# Nanobody design against the acyl-CoA thioesterase THEM4

Target, THEM4 from Clostridia: MRQSNNRCFGCGDANPIGLHMQFQQDGDFLCSEVVVGSEYEGYQGVVHGGIVSTLLDEIMANHLYALGYTVMTAELQVRFIHPVPAGETIRLSSRIRTINRHNLYEAEAWATLPDGRVAARGQAKMLPLK

Starting nanobody, numbered sequentially along the chain: QVQLQESGGGTVQPGGSLKLSCSAAPELFSRAKGMGWFRQAPGQEREFVAGISLSSDSTYYADSVKGRFTISRDNAMNAVYLQMNSVKAEDTAVYYCAALLTHIGLDERELYDYWGQGTQVTVSS

Computed backbone of the complex, before any changes:
């Protein structure tokens, strides 16, 4: 998967504090397995909600980038359902909801725990960069 | 063509037990990443009950049934089961088996592509 910016916090491999997400296509979904270390905790042992939000935003944006659309997030909604333990593998998944003639792009994403539960869900409205 | 078929529904007294079965077509079972049980009482939305990952055997239960219900599978029979113990009047519903083709989430109703026709469970004294 081609990177949009090698210093991106989410997926850039040249960012020394980045999450270094790598993406795989799975049918209509873009997926990424990540481990978020203790340096990104909020409460002890738990990944900060802002970091979870970044993971969700990143996979949705990269999903559109993989389809040839360069976009910026205009609105991000996140529902936190269960805590994300630091140091465990989580699965990020994204699906494109809408591409319409007004150049509004909509996507949704999930962060899935190893036991199969969804810990967080994201929805984004995105606008193209020309 | 029938892809999922539930059986085992019926009437049970409060505090009693009942076991539901769901048979899946072999091709569907081999493609599925998870199987779930959902239920719907009259006038309510279909709600998650229990799920099992077919890749890891991890299970997840709705809070309302945790400790009372157990989901399990039998790969030789292409089947999943829901053991219902200590049943309550609130467990009265039509129970649906469903198959999930993604690894996204066992409890995400909208992501289940295949559904059975349902089996009625009635808890009455």
């Amino acid at each position: 998967m081609r990177q949009s910016n090698n210093r991106c916090f989410g997926c850039g491999d040249a960012n020394p504090i980045g999450l270094h997400m790598q993406f795989q296509q799975d049918g209509d979904f873009l997926c990424s397995e990540v481990v978020v270390g203790s340096e990104y905790e909020g409460y002890q042992g738990v990944v900060h909600g802002g970091i979870v939000s970044t993971l969700l935003d990143e996979i949705m944006a990269n999903h559109l980038y993989a389809l040839g659309y360069t976009v910026m997030t205009a609105e991000l909604q996140v529902r936190f359902i269960h805590p994300v333990p630091a140091g465990e593998t989580i699965r990020l998944s994204s699906r494109i909801r809408t591409i319409n003639r007004h150049n509004l792009y909509e996507a949704e994403a999930w962060a899935t725990l190893p036991d199969g539960r969804v810990a967080a869900r994201g929805q984004a409205k995105m606008l193209p960069l020309k | 063509q029938v892809q999922l078929q539930e059986s085992g529904g019926g009437t049970v007294q409060p505090g009693g037990s009942l076991k539901l079965s769901c048979s899946a077509a072999p091709e569907l079972f081999s493609r599925a990443k998870g199987m779930g049980w959902f239920r719907q009482a009259p006038g309510q939305e279909r709600e998650f009950v229990a799920g099992i990952s077919l890749s890891s055997d991890s299970t997840y239960y709705a809070d309302s049934v945790k400790g009372r219900f157990t989901i399990s599978r039998d790969n030789a029979m292409n089947a999943v089961y829901l053991q219902m113990n200590s049943v309550k009047a609130e467990d009265t519903a039509v129970y649906y088996c469903a198959a999930l083709l993604t690894h996204i989430g066992l409890d995400e109703r909208e992501l289940y592509d295949y559904w059975g026709q349902g089996t009625q469970v009635t808890v009455s004294s």

The site spans several strands of the target and a neighbouring loop. At the start, the binder's CDR3 lies across target F29, S93 and W110, while CDR2 rests against target D115 and R117. All structures and binding outcomes here are computed, and none is measured. Each design adds mutations to the baseline, the best design up to that point.

## CDR3 and the target's strands

For the G105W/L106M/L111R variant, the predicted strength of binding shrinks, and no reliable pose emerges. In the baseline, binder G105 grazes target T112, G116 and V118, L106 shares a backbone hydrogen bond with target G116, and L111 rests on target W110. Added bulk or charge may disturb this fit, but no single mutation can be blamed.

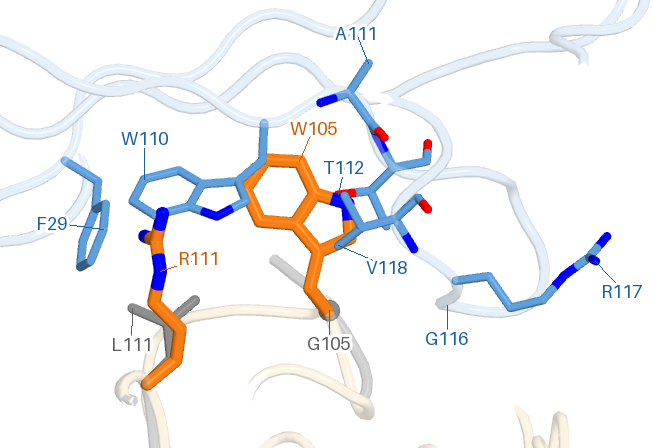
G105W and L111R overlaid on the baseline pose near target W110, T112, G116 and V118, with old side chains gray, new ones orange and target residues blue. Here and below, any dashes link polar atoms that lie close in one sampled model; the text goes by what most predictions agree on, which may be fewer bonds.

Should T102H/I104V/E110K be made, recognition of the target is predicted to improve. Binder H102 keeps the contact with target F29 and also reaches D26. The formerly unengaged position 110, now lysine, forms a salt bridge with target E108, and binder L111 gains contact with target F29. These additions may outweigh the cost at V104, which holds target F29 but loses S93, W110 and a backbone hydrogen bond to T112. This becomes the baseline.

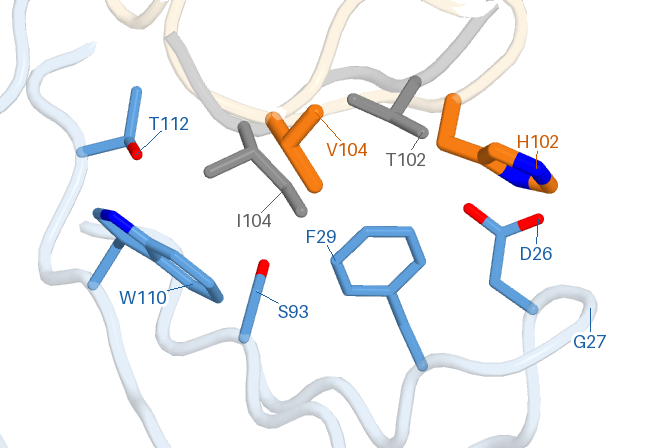
I104V and T102H beside target D26, F29, S93 and W110.

If the binder takes on L111Y, its engagement with the target will likely be severely impaired. The leucine sits against the rings of target F29 and W110, and with tyrosine the model finds no convincing pose. A large, rigid ring probably does not fit there.

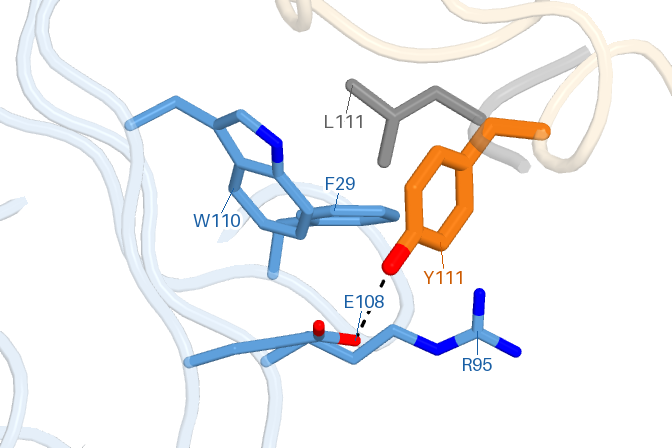
L111Y beside target F29 and W110.

The H102M mutant is expected to bind far less avidly than the baseline. Histidine lies against target D26 and F29, whereas methionine yields no dependable pose. A flat, polar ring may suit this acidic and aromatic pair better than a flexible nonpolar chain does.

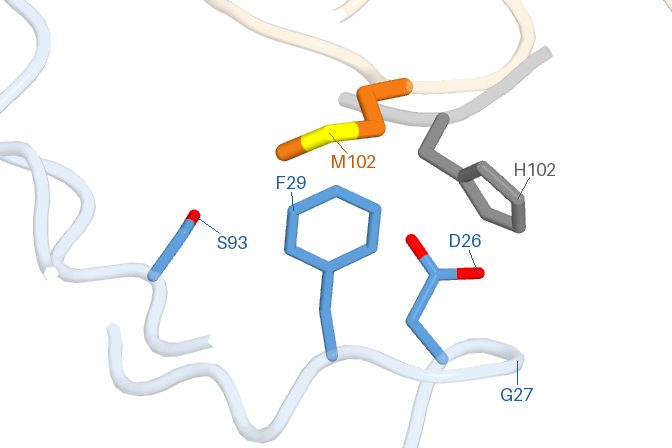
H102M overlaid on the baseline pose near target D26 and F29.

Following H102N/G105L/K110D, predicted binding is greatly reduced, and the pose becomes uncertain. The binder gives up the histidine ring, enlarges G105, and puts an acid where lysine paired with target E108. Any of these could contribute.

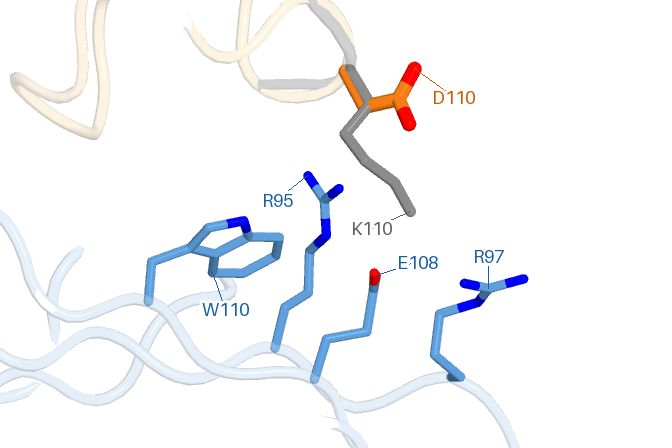
K110D overlaid on the baseline pose near target R95, E108 and W110.

## The loop around target D115 and the adjoining strands

If S58T/Y60W/H103D is made, binding is likely to be much poorer. The original binder residues lean on target D115, R117 and R91, respectively, and the variant cannot be placed with confidence. Aspartate might seem a natural partner for target R91, but this combination shows no benefit from it.

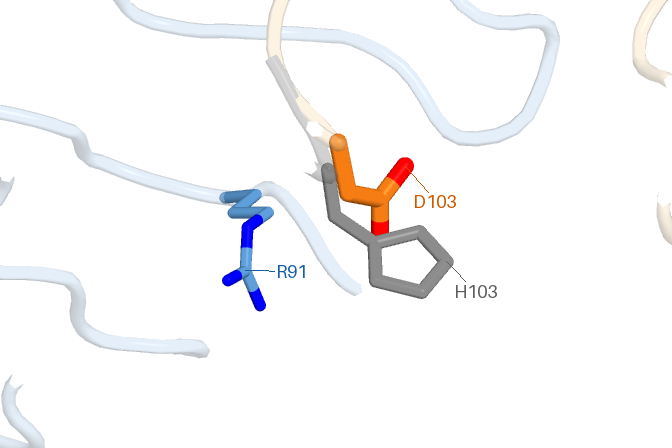
H103D beside target R91.

For the L111V variant, the computed strength of binding grows. Valine still touches target F29 and W110, while binder V104 gains contact with target S93 and W110 and a backbone hydrogen bond to T112. The shorter side chain may let CDR3 settle closer, which fits the poor result with tyrosine. The baseline now includes V111.

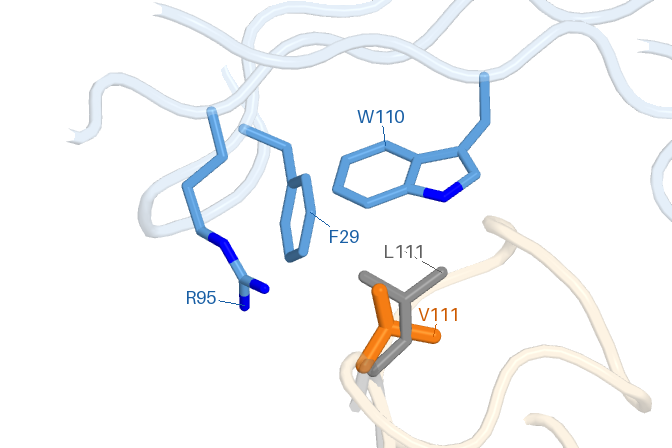
L111V beside target F29, R95 and W110.

Should F29Y/S58V/H103Y be made in the binder, recognition is expected to improve. Binder Y29, like the phenylalanine before it, has no lasting target contact. V58 turns a glancing touch on target D115 into firm packing. Y103 keeps the backbone hydrogen bond to target R91 but loses its packing there, and binder E108 loses packing on target R121. The firmer CDR2 contact may explain the gain, though it is not tested alone. All three mutations carry forward.

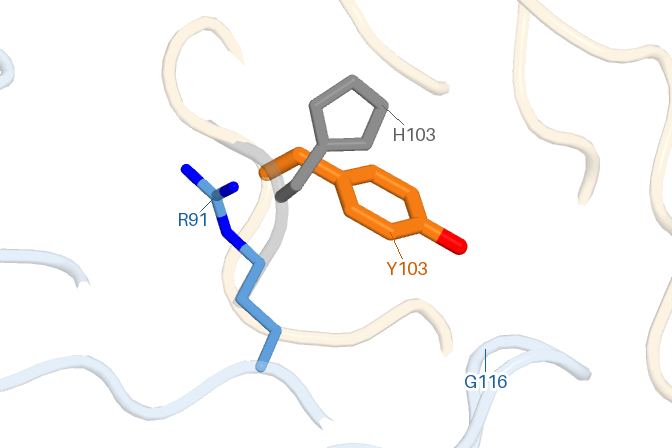
H103Y beside target R91 and G116.

If the binder takes on H102R/V104K, its engagement will likely be badly impaired, with no credible pose. In the baseline, H102 hydrogen-bonds to target D26, and V104 nestles among target F29, S93 and W110. Burying a lysine in that largely nonpolar spot is a plausible cost, although arginine may also fit poorly in place of the histidine.

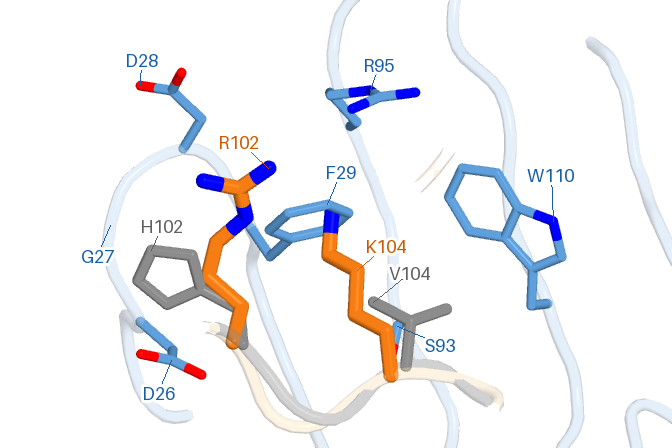
V104K and H102R overlaid on the baseline pose near target D26, F29, S93 and W110.

## CDR1 and CDR2

The S30R mutant is predicted to bind about as avidly as the baseline. Neither side chain at this CDR1 position makes steady contact with the target, so the new charge apparently finds no partner. The baseline keeps serine.

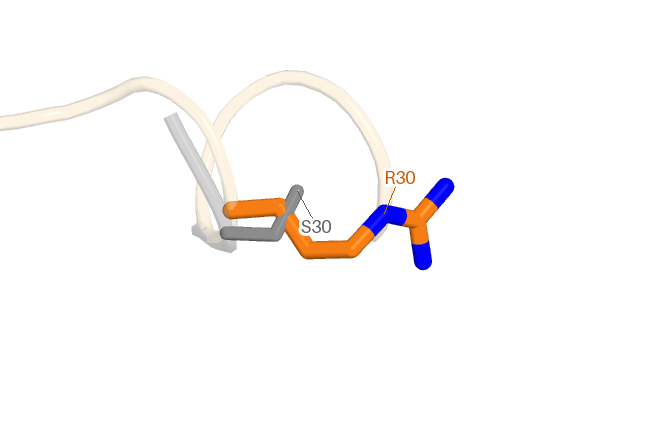
S30R, with no target residue near enough to draw.

Following D57G, modelled binding is essentially unaltered. This CDR2 position neighbours binder V58, but neither aspartate nor glycine holds on to the target. The mutation is not retained.

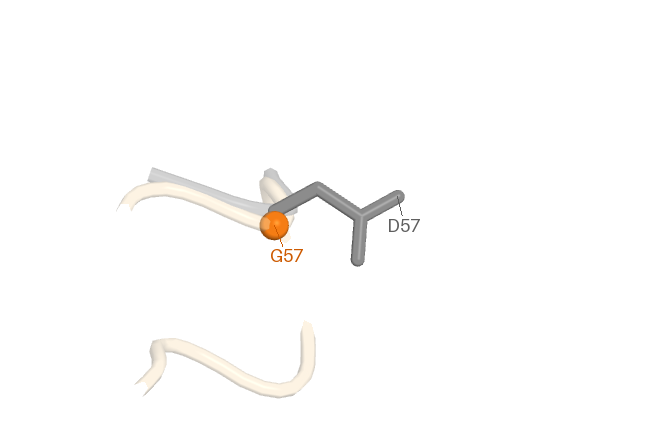
D57G, with no target residue near enough to draw.

## Contacts across the CDR loops

If V58I/Y60W/K110D is made, binding is likely to be poorer. Binder I58 and W60 preserve the contacts with target D115 and R117. The lysine at 110, though close to the like charge of target R97, pairs with target E108 and lies on W110. Aspartate trades these for a salt bridge with target R121 and a backbone hydrogen bond to R95. That exchange may be unfavorable, but the larger CDR2 residues could also matter.

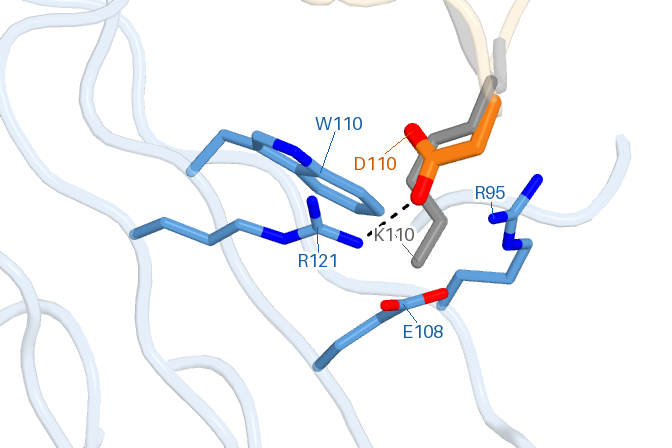
K110D among target R95, E108, W110 and R121.

For the V58P/Y103V/G105Y variant, predicted binding strength shrinks sharply, leaving no trustworthy pose. Proline constrains the CDR2 backbone beside target D115, valine removes the ring next to target R91, and tyrosine may crowd target T112, G116 and V118. Every replacement of binder G105 so far accompanies a lost pose, which suggests limited room, though other mutations are always present.

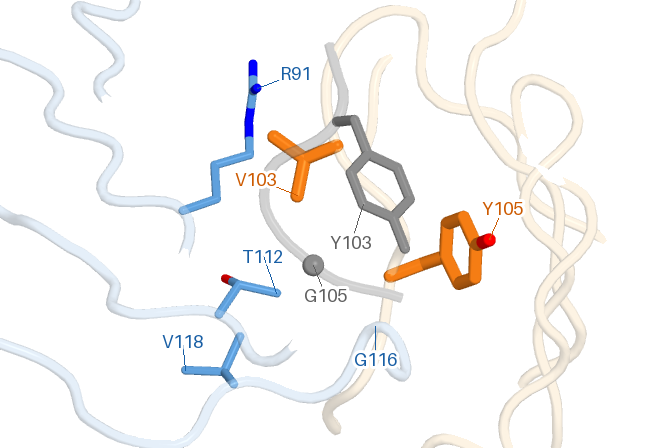
Y103V and G105Y overlaid on the baseline pose near target R91, T112, G116 and V118.

Should Y103F/V104I/V111L be made, recognition is predicted to deteriorate greatly. Binder F103 and I104 keep their predecessors' contacts, but L111 loses target F29, and binder K110 no longer rests on target W110. This agrees with the earlier preference for valine at 111, although such modest contact changes do not fully explain so large a drop.

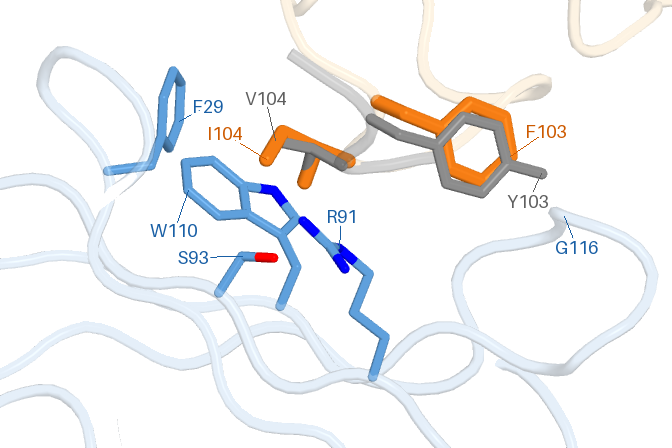
V104I and Y103F beside target F29, R91, S93 and W110.

If the binder takes on G34A/T59I, its engagement will likely be enhanced. Position 34 in CDR1 has no steady target contact before or after, and position 59 in CDR2 only brushes target D115 either way. The contacts do not explain the gain. Both mutations join the baseline.

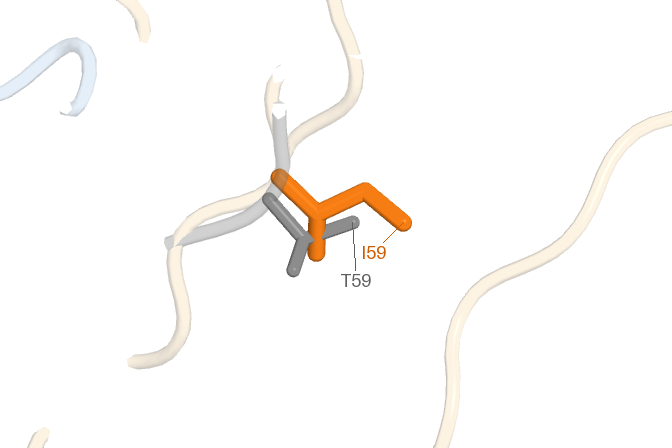
T59I, with no target residue near enough to draw.

The K110M mutant is expected to bind far less avidly than the baseline, and it has no well-defined pose. Methionine has a long chain that could lie on target W110, but it cannot form the salt bridge with target E108. The positive charge therefore seems valuable. It may not be the whole explanation, since designs with an acid here can still adopt a pose.

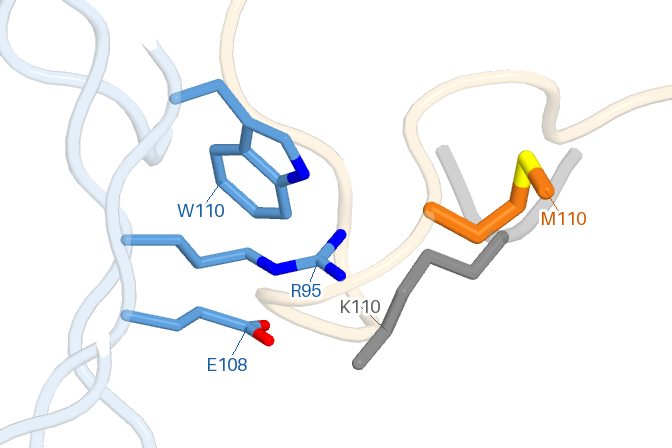
K110M overlaid on the baseline pose near target R95, E108 and W110.

## The whole interface

The best design overall is the one that adds G34A/T59I, with sequence: QVQLQESGGGTVQPGGSLKLSCSAAPELYSRAKAMGWFRQAPGQEREFVAGISLSSDVIYYADSVKGRFTISRDNAMNAVYLQMNSVKAEDTAVYYCAALLHYVGLDERKVYDYWGQGTQVTVSS

It carries F29Y/G34A/S58V/T59I/T102H/H103Y/I104V/E110K/L111V. Its interface is modelled with confidence, and its predicted binding is far better than that of the starting nanobody.

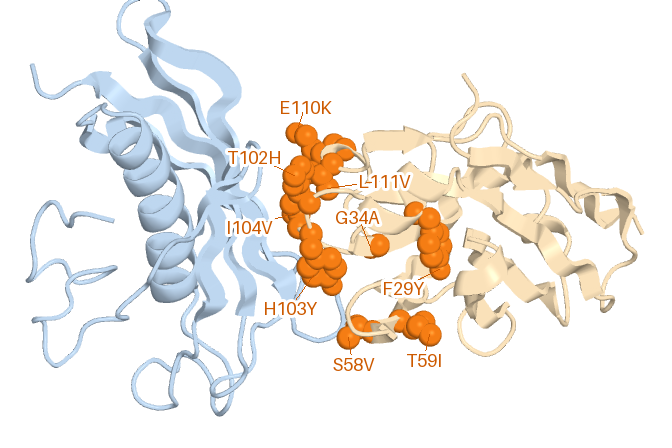
The final complex, with the target pale blue, the binder pale orange and side chains that differ from the start as orange spheres.

The predictions favor a CDR3 that covers target F29 and W110 with compact nonpolar side chains: valine at binder 111 and, on less direct evidence, at 104. Around them, they favor histidine at 102 for target D26 and F29, and lysine at 110 for target E108 and W110. Single mutations give the clearest support for binder positions 102, 110 and 111.

The favored design also uses backbone hydrogen bonds, from binder Y103, V104 and L106 to target R91, T112 and G116. Binder D107 lies against target R117 and hydrogen-bonds to the backbone of V118, while binder E108 pairs with target R121 and hydrogen-bonds to W110. In CDR2, a small nonpolar V58 and an aromatic Y60 cover target D115 and R117.

The predictions disfavor tyrosine at binder 111 and methionine at 102 or 110. Combined mutations also argue, less firmly, against enlarging G105, charging 104 or 111, and placing an acid at 103 or 110.